Substitutions in a nanobody against a Yqey-like protein

The surface this nanobody covers on its target, a Yqey-like protein from Actinomycetes, is largely helical and rich in arginine and glutamate, with tyrosine, leucine and alanine among the charges. All structures and binding effects described here are computed predictions, not measurements.

Target sequence: MRESLRDDLRVALRSRDRVAITALRSALAAIDNAEAIPLDGPVAGSEHVAGAAVGLGSAEAERRLLTEEDLRSILEQEIRERRVAAAEYERHGRDDRAQRLRAEADILSQHLSPPR

Starting nanobody: QVQLVESGGGVVQPGRSLRLSCAASGFIFSLNAMGWYRQAPGKQRELVASIDGGGSSTYYADSVKGRFTISRDNSKNTMYLQMNSLKPEDTAVYYCAKLHQLDDDLIATVWGQGTQVTVSS

Co-folded model of the target and the binder:
């Protein structure tokens, strides 16, 4: 899932597809944020954080190991938020905002399907 | 689930101050832009102020610039609106919002319940 999101972001950047860029960056940021949530006390599997503050011997940022189920849950939440907001904007006569939010949600939904 | 809870509203005289708070949960607060909106009776909601995730970039509507200050404390998942020199035209329900960037448009996608601010003599 994360790899397919990154691949589609590369395509969107080359084609300058602003709706896809916005959706895919936001989803990848939500995943990175879920991994970066500090864990109190317990020994957790830590992963290297690209672009984090550099210091040899400094503790790496605490990271939560995310399963594919976790990634799916994060993506579903990103999709739901956009679709709920789109319905609200449509009811208030902002079909332009609603359409863009739905377009983002549709792009993200393509990544919920199993690869084929 | 994203939740935004406003507090600090009330009734005050013109020229006085209020500080609004917005407690946020259910998302990574520090990576999301936030905003304060207000809605006066019979009017549409309007953006009053916004602040980026890091707190370094802010926006103010012209009607409140110089009087209102938006801030955030990412360690407490809380956003604030300091409202000084309040005027009767500031009377409205004030809403906390989680913001989303749509290309060149910054819009609210999640709202709080709102807190009433009334400025009257």
């Amino acid at each position: 899932m994360r790899e397919s999101l990154r691949d589609d972001l590369r395509v969107a950047l080359r084609s300058r597809d602003r709706v896809a860029i916005t959706a895919l960056r936001s989803a990848l940021a939500a995943i990175d944020n879920a991994e970066a949530i500090p864990l109190d006390g317990p020994v957790a599997g830590s992963e290297h954080v690209a672009g984090a503050a550099v210091g040899l011997g400094s503790a790496e940022a605490e990271r939560r190991l995310l399963t594919e189920e976790d990634l799916r849950s994060i993506l579903e939440q990103e999709i739901r938020e956009r679709r709920v907001a789109a319905a609200e904007y449509e009811r208030h006569g902002r079909d332009d905002r609603a359409q863009r939010l739905r377009a983002e949600a549709d792009i993200l939904s393509q990544h919920l399907s199993p690869p084929r | 689930q994203v939740q935004l809870v406003e507090s600090g509203g009330g009734v005050v005289q013109p020229g006085r101050s209020l500080r609004l708070s917005c407690a946020a949960s259910g998302f990574i607060f520090s990576l999301n832009a936030m905003g304060w909106y207000r809605q006066a009776p019979g009017k549409q909601r309007e953006l009053v102020a916004s602040i980026d995730g890091g707190g370094s970039s802010t926006y103010y509507a012209d009607s409140v610039k110089g009087r209102f200050t938006i801030s955030r404390d990412n360690s407490k998942n809380t956003m604030y609106l300091q409202m000084n020199s309040l005027k009767p035209e500031d009377t409205a329900v004030y809403y906390c919002a989680k913001l989303h960037q749509l290309d060149d448009d910054l819009i609210a996608t999640v709202w709080g319940q709102g807190t009433q601010v009334t400025v009257s003599s």

Numbering runs sequentially along each chain, without an antibody scheme. Residues belong to the binder unless marked as the target's. Each mutant is made from and compared with the baseline, the best design so far.

1. In CDR3, Lys98 forms a salt bridge with target Glu81, and Ile107 rests against target Tyr89, Arg97 and Leu101. What is the likely effect of p.Lys98Arg/p.Ile107Met? Prediction: likely a loss in binding. The mutant has no reliable pose. Charge and hydrophobicity are preserved, so side-chain shape may matter at one or both sites.

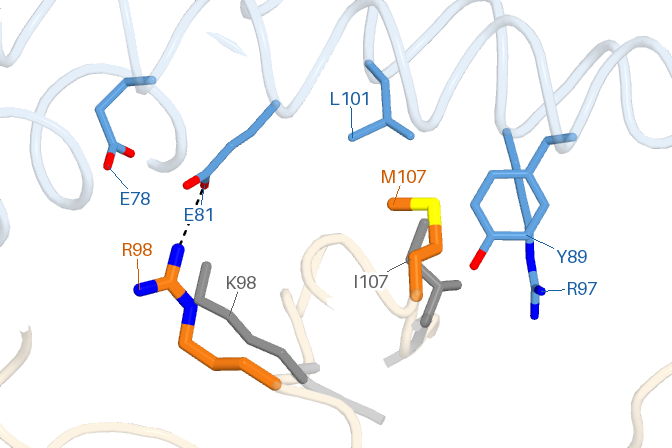
Substitutions p.Lys98Arg/p.Ile107Met, with old side chains gray, new ones orange, and target Glu81, Tyr89 and Leu101 blue. Only one of the repeated predictions is pictured each time, with dashes for its possible hydrogen bonds; the description keeps to bonds found in a majority of the models.

2. The Ala108 backbone hydrogen-bonds to target Tyr89, while Thr109 hydrogen-bonds to target Glu81 and touches target Ala85. Claim: p.Ala108Glu/p.Thr109Tyr improves predicted binding. Agree or disagree? Prediction: disagree; it should bind far worse. Its placement is uncertain, but the larger side chains may crowd the target helix.

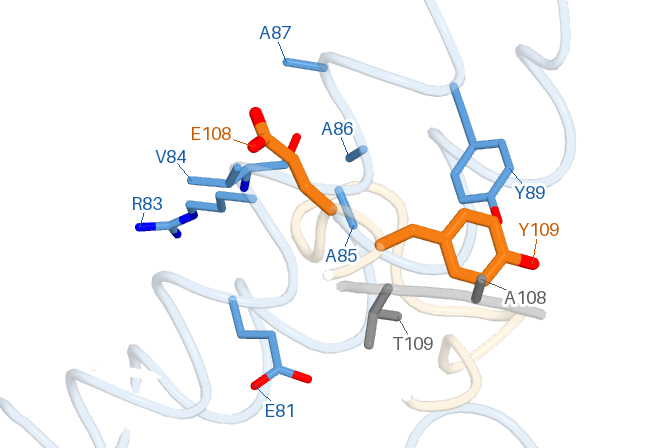
Substitutions p.Ala108Glu/p.Thr109Tyr laid onto the earlier pose, with target Glu81, Ala85 and Tyr89.

3. Leu31 in CDR1 touches target Asn33, and Thr109 and Val110 meet target Glu81. What would you expect from p.Leu31Phe/p.Thr109Val/p.Val110Ile? Prediction: expect weaker binding. No dependable pose emerges. Valine lacks threonine's hydrogen-bonding hydroxyl, though added bulk at the other sites could equally be responsible.

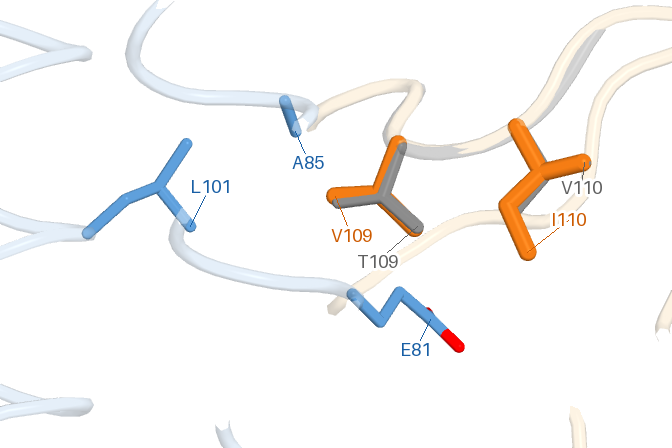
Substitutions p.Thr109Val/p.Val110Ile laid onto the earlier pose, with target Glu81 and Ala85.

4. Gln101 grazes target Thr22 and Glu104, Asp104 pairs with target Arg100, and Val110 leans on target Glu81. Would p.Gln101Ser/p.Asp104Gln/p.Val110Asn give the target a stronger predicted partner? Prediction: no, a much weaker one. The contacts are unresolved; losing a salt bridge or a nonpolar contact could account for the drop.

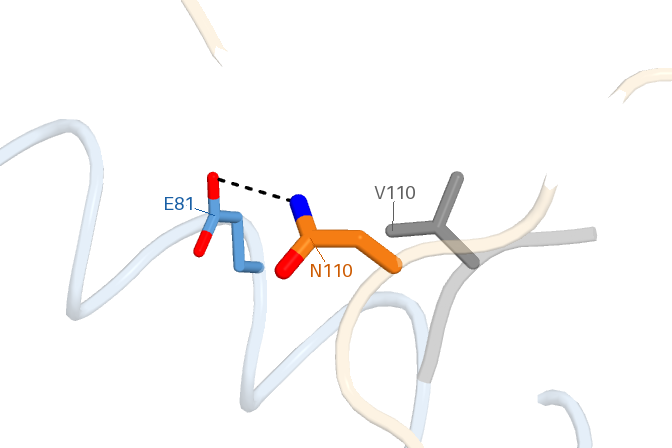
Substitution p.Val110Asn with target Glu81.

5. Asp103 and Asp105 form salt bridges with target Arg18 and Arg97 respectively, and Ile107 lies against target Tyr89, Arg97 and Leu101. If the baseline acquires p.Asp103Glu/p.Asp105Glu/p.Ile107Trp, which way does binding move? Prediction: downward, most likely. No clear pose results. All three side chains grow, suggesting that matching charges cannot make up for a poorer fit.

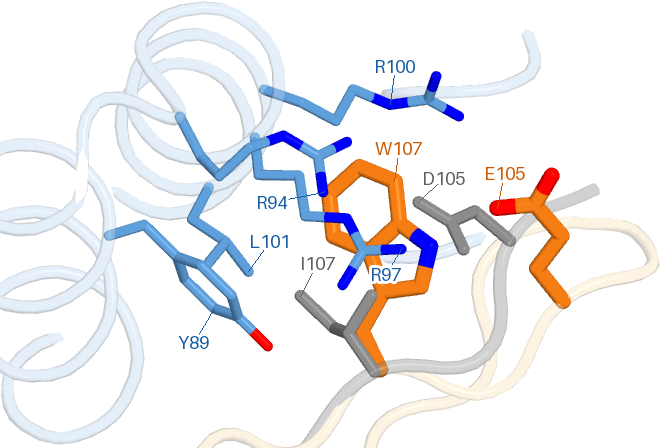
Substitutions p.Asp105Glu/p.Ile107Trp with target Tyr89, Arg97 and Leu101.

6. The backbone of Gly26 in CDR1 hydrogen-bonds to target Gln77, and Ile107 contacts target Tyr89, Arg97 and Leu101. What is the likely effect of p.Gly26Thr/p.Ile107Val? Prediction: likely a gain in binding, and both substitutions enter the baseline. Thr26 has no lasting contact, while Val107 keeps target Tyr89 and Arg97. The binder shifts: Lys98 pairs with target Glu78, His100 hydrogen-bonds to target Arg82, and the Leu31 backbone to target Asn33. These gains may outweigh the losses, which include Thr109's hydrogen bond to target Glu81, but neither substitution can be credited alone.

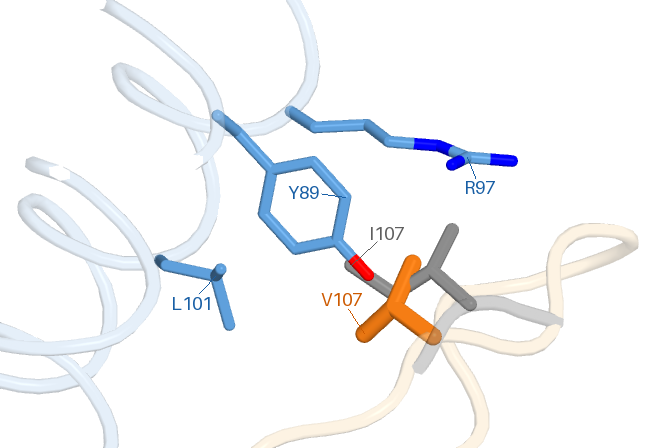
Substitution p.Ile107Val with target Tyr89, Arg97 and Leu101.

7. Asp105 pairs with target Arg97, and the Ala108 backbone bonds to target Tyr89. Claim: p.Asp105Gly/p.Ala108Pro improves predicted binding. Agree or disagree? Prediction: disagree; it should bind worse. In a shifted pose, Gly105 has no stable partner and Pro108 only brushes target Ala85 and Tyr89. The missing charge, or proline's lack of a backbone NH, may be the cause.

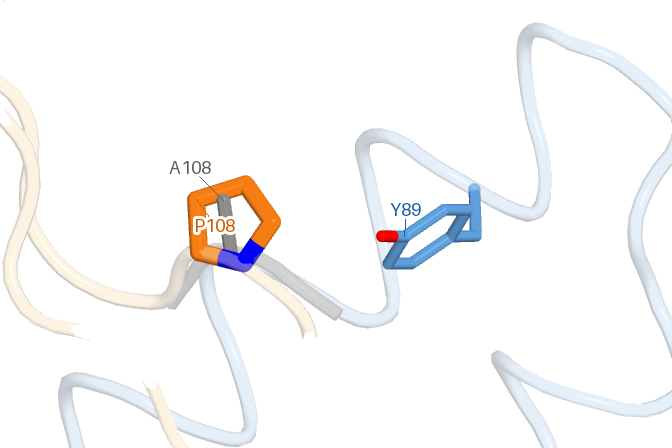
Substitution p.Ala108Pro with target Tyr89.

8. Gln101 grazes target Thr22, and Leu102 rests on target Arg100 and Leu101. What would you expect from p.Gln101Ser/p.Leu102Phe? Prediction: expect stronger binding, and both are carried forward. The new residues keep the same partners. Asp105 now presses against target Arg97 and Val107 against target Leu101, although His100 loses its bond to target Arg82. The aromatic ring may cover the nonpolar patch more fully, but serine could also contribute.

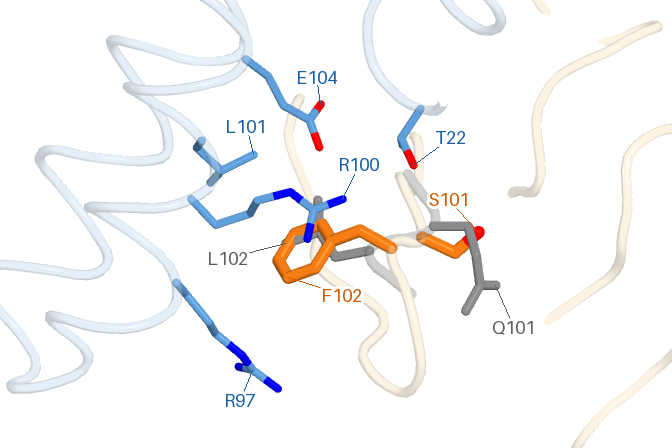
Substitutions p.Gln101Ser/p.Leu102Phe with target Thr22, Arg100 and Leu101.

9. His100 hydrogen-bonds to target Glu104, and Thr109 touches target Ala85. Would p.His100Arg/p.Thr109Ala give the target a stronger predicted partner? Prediction: no, a much weaker one. The mutant cannot be placed reliably. In this sequence, the old contacts may be lost without compensation.

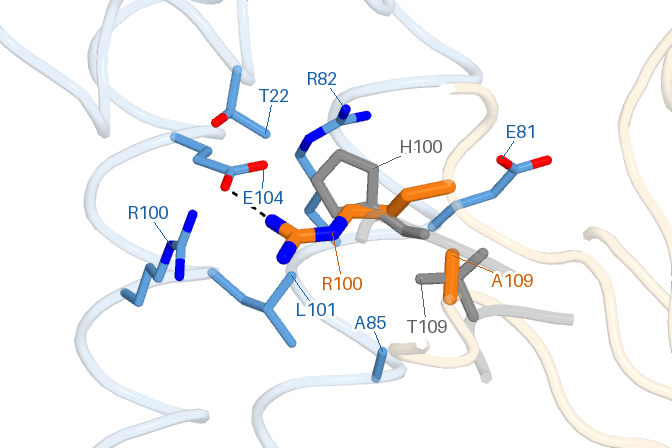
Substitutions p.His100Arg/p.Thr109Ala with target Ala85 and Glu104.

10. Ser57 in CDR2 has no consistent contact, while Thr109 sits against target Ala85. If the baseline acquires p.Ser57Asp/p.Thr109Ala, which way does binding move? Prediction: sharply downward, most likely. With no trustworthy pose, the contacts do not explain so large a fall.

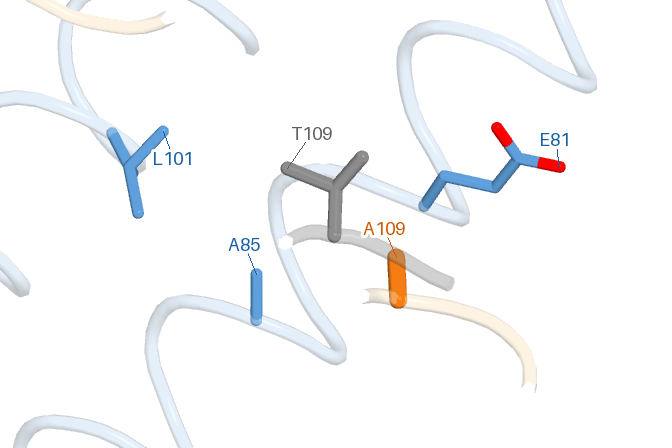
Substitution p.Thr109Ala with target Glu81 and Ala85.

11. Phe102 covers target Arg100 and Leu101, and Asp103 now pairs with that arginine. What is the likely effect of p.Phe102Glu/p.Asp103Glu? Prediction: likely a large loss in binding. The pose is undetermined. Despite the nearby positive charge, glutamate is probably a poor replacement for a ring lying on nonpolar atoms.

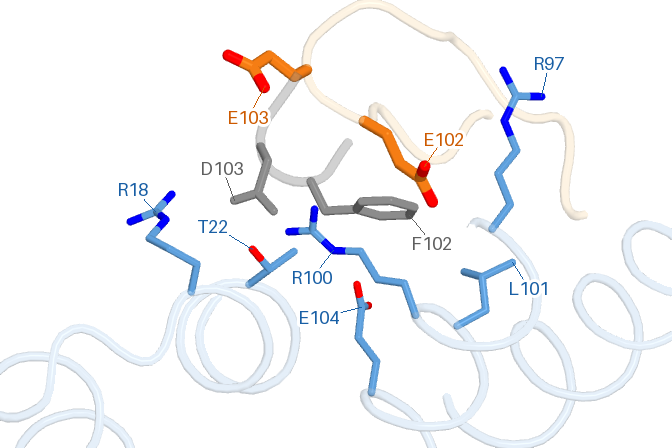
Substitutions p.Phe102Glu/p.Asp103Glu with target Arg100 and Leu101.

12. His100 bonds to target Glu104, Ser101 skims target Thr22, and Thr109 touches target Ala85. Claim: p.His100Arg/p.Ser101Glu/p.Thr109Ala improves predicted binding. Agree or disagree? Prediction: agree; it should bind better, and it becomes the baseline. The binder shifts, and its Arg100 pairs with target Glu78 and Glu81 and hydrogen-bonds to target Ser26, despite the like charge of target Arg82 nearby. Ala109 meets target Glu81. Framework residues Gln1, Val2 and Arg45 gain contacts with target Arg80, Gln77 and Arg91 respectively, while Leu31 loses packing and Lys98 releases target Glu78. Only Glu101 separates this from mutant 9, so it makes the difference here. Having no steady target contact, it presumably acts indirectly, perhaps through loop shape or charge balance.

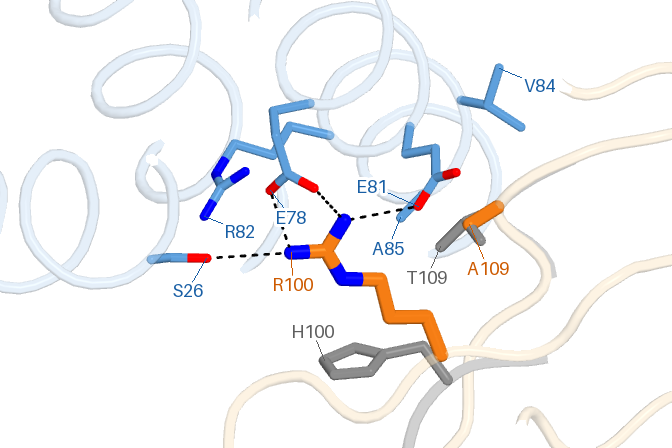
Substitutions p.His100Arg/p.Thr109Ala, the old binder laid onto the new pose, with target Ser26, Glu78 and Glu81.

13. Asp105 now hydrogen-bonds to target Tyr89 and pairs with target Arg94 and Arg97, while Val110 touches target Glu81. What would you expect from p.Asp105Phe/p.Val110Ile? Prediction: expect much weaker binding. The pose moves, bringing Phe105 against target Glu88, Tyr89 and His92, and Ile110 against target Gln77 and Arg80. The new packing apparently cannot replace the salt bridges and framework contacts that disappear.

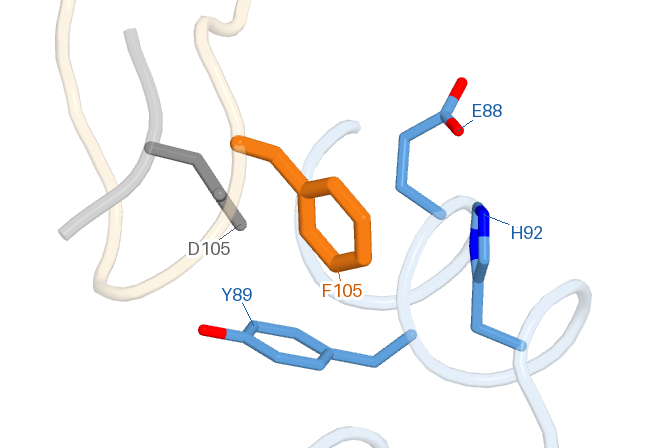
Substitution p.Asp105Phe, the old binder laid onto the new pose, with target Glu88, Tyr89 and His92.

14. Lys98 pairs with target Glu81, and Asp105 with target Arg94 and Arg97. Would p.Lys98Glu/p.Asp105Pro give the target a stronger predicted partner? Prediction: no, a far weaker one. The binder sits differently, with Glu98 reaching target Arg25 and Pro105 just grazing target Tyr89 and Arg97. Reversing one charge and removing another probably spoils the match to both charged patches.

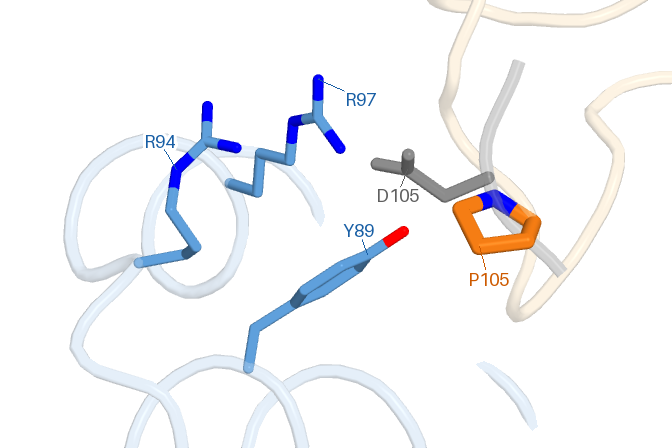
Substitution p.Asp105Pro with target Tyr89, Arg94 and Arg97.

15. Phe29 in CDR1 has no regular contact, Lys98 pairs with target Glu81, and Phe102 now lies on target Arg82, Ala85 and Leu101. If the baseline acquires p.Phe29Val/p.Lys98Val/p.Phe102Met, which way does binding move? Prediction: steeply downward, most likely. No convincing pose appears. Losing the salt bridge or the ring's packing could explain this, as could altered support within CDR1.

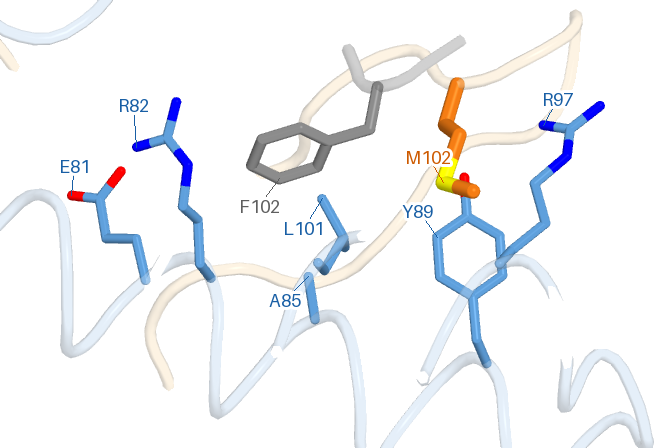
Substitution p.Phe102Met laid onto the earlier pose, with target Arg82, Ala85 and Leu101.

16. Binder Lys98 and Arg100 both pair with target Glu81, and the arginine also reaches target Glu78 and Ser26. What is the likely effect of p.Lys98Tyr/p.Arg100Asn? Prediction: likely a large loss in binding. The new contacts are unknown, but neutral side chains would leave the acidic patch without these salt bridges.

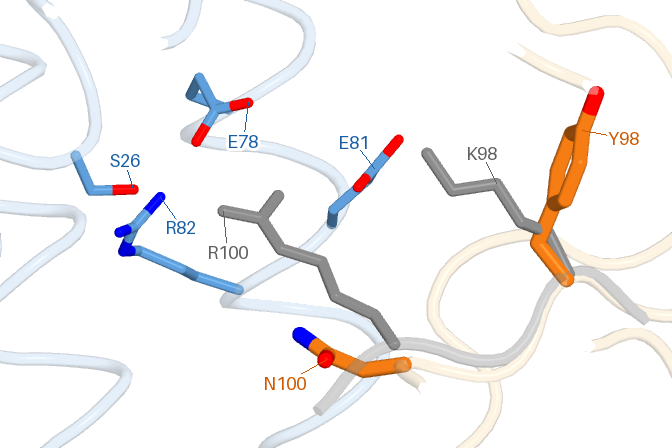
Substitutions p.Lys98Tyr/p.Arg100Asn laid onto the earlier pose, with target Ser26, Glu78 and Glu81.

17. Phe102 rests on target Arg82, Ala85 and Leu101, Asp103 brushes target Arg97 and Arg100, and Asp105 pairs with target Arg94 and Arg97. Claim: p.Phe102Trp/p.Asp103Gln/p.Asp105Gln improves predicted binding. Agree or disagree? Prediction: disagree; it should bind far worse. Its position is unclear. Tryptophan may be too large, and the glutamines remove negative charge beside a basic patch.

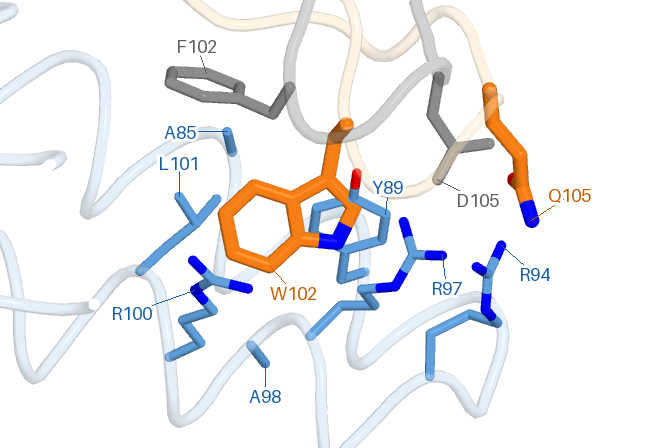
Substitutions p.Phe102Trp/p.Asp105Gln laid onto the earlier pose, with target Tyr89, Arg94 and Arg97.

18. Asp103 lightly touches target Arg97 and Arg100, and Ala108 skims target Val84, Ala85 and Glu88. What would you expect from p.Asp103Tyr/p.Ala108Thr? Prediction: expect much weaker binding. There is no reliable pose, and such light contacts explain little, although lost charge or crowding is possible.

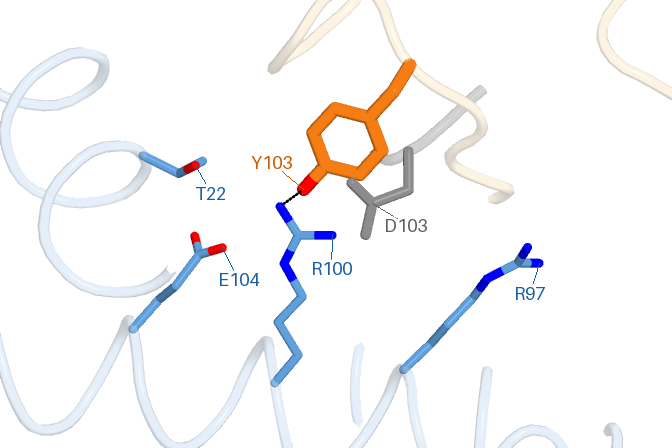
Substitution p.Asp103Tyr with target Arg97 and Arg100.

19. Binder Arg100 engages target Ser26, Glu78 and Glu81, while Ala108 grazes the helix around target Ala85. Would p.Arg100Gly/p.Ala108Leu give the target a stronger predicted partner? Prediction: no, a far weaker one. The pose is unresolved. Glycine cannot form the salt bridges and may loosen the loop, while leucine may lack room.

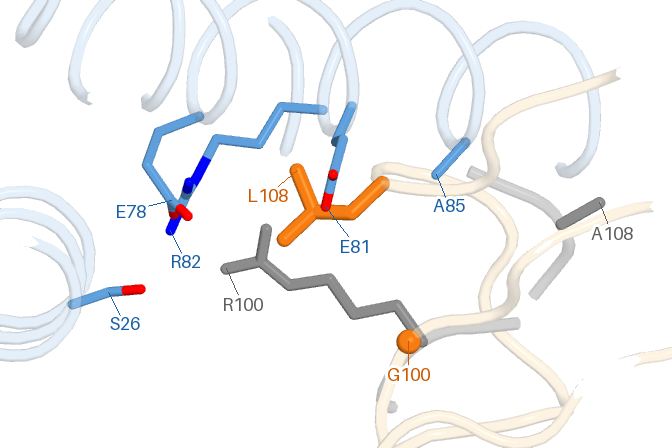
Substitutions p.Arg100Gly/p.Ala108Leu laid onto the earlier pose, with target Glu78, Glu81 and Ala85.

The best design overall is mutant 12, which carries p.Gly26Thr/p.His100Arg/p.Gln101Glu/p.Leu102Phe/p.Ile107Val/p.Thr109Ala relative to the start. It is predicted to bind far better than the starting nanobody, and its interface is modelled with confidence.

Final sequence: QVQLVESGGGVVQPGRSLRLSCAASTFIFSLNAMGWYRQAPGKQRELVASIDGGGSSTYYADSVKGRFTISRDNSKNTMYLQMNSLKPEDTAVYYCAKLREFDDDLVAAVWGQGTQVTVSS

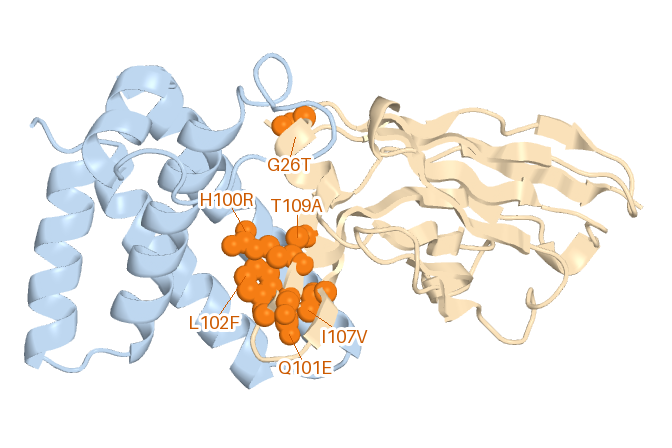
The whole final complex, with the target pale blue, the binder pale orange, and side chains that differ from the start as orange spheres.

What, then, does this target want? The predictions favor a CDR3 that matches two oppositely charged patches and covers the surface between them. Binder Lys98 and Arg100 supply positive charge to the patch at target Glu78 and Glu81, with the arginine favored only alongside Glu101. Asp105 offers a short acidic side chain to target Tyr89, Arg94 and Arg97. Between the patches, Phe102 lays an aromatic ring on target Arg82, Ala85 and Leu101, while compact, nonpolar Val107, Ala109 and Val110 follow the helix from target Glu81 to Tyr89.

The predictions disfavor replacing Lys98, Asp103 or Asp105, even with the same charge, neutralizing binder Arg100, exchanging Phe102 for glutamate, methionine or tryptophan, and adding bulk at binder positions 107 to 110. Because the substitutions come in groups, these preferences are inferences, and each may depend on the rest of the loop.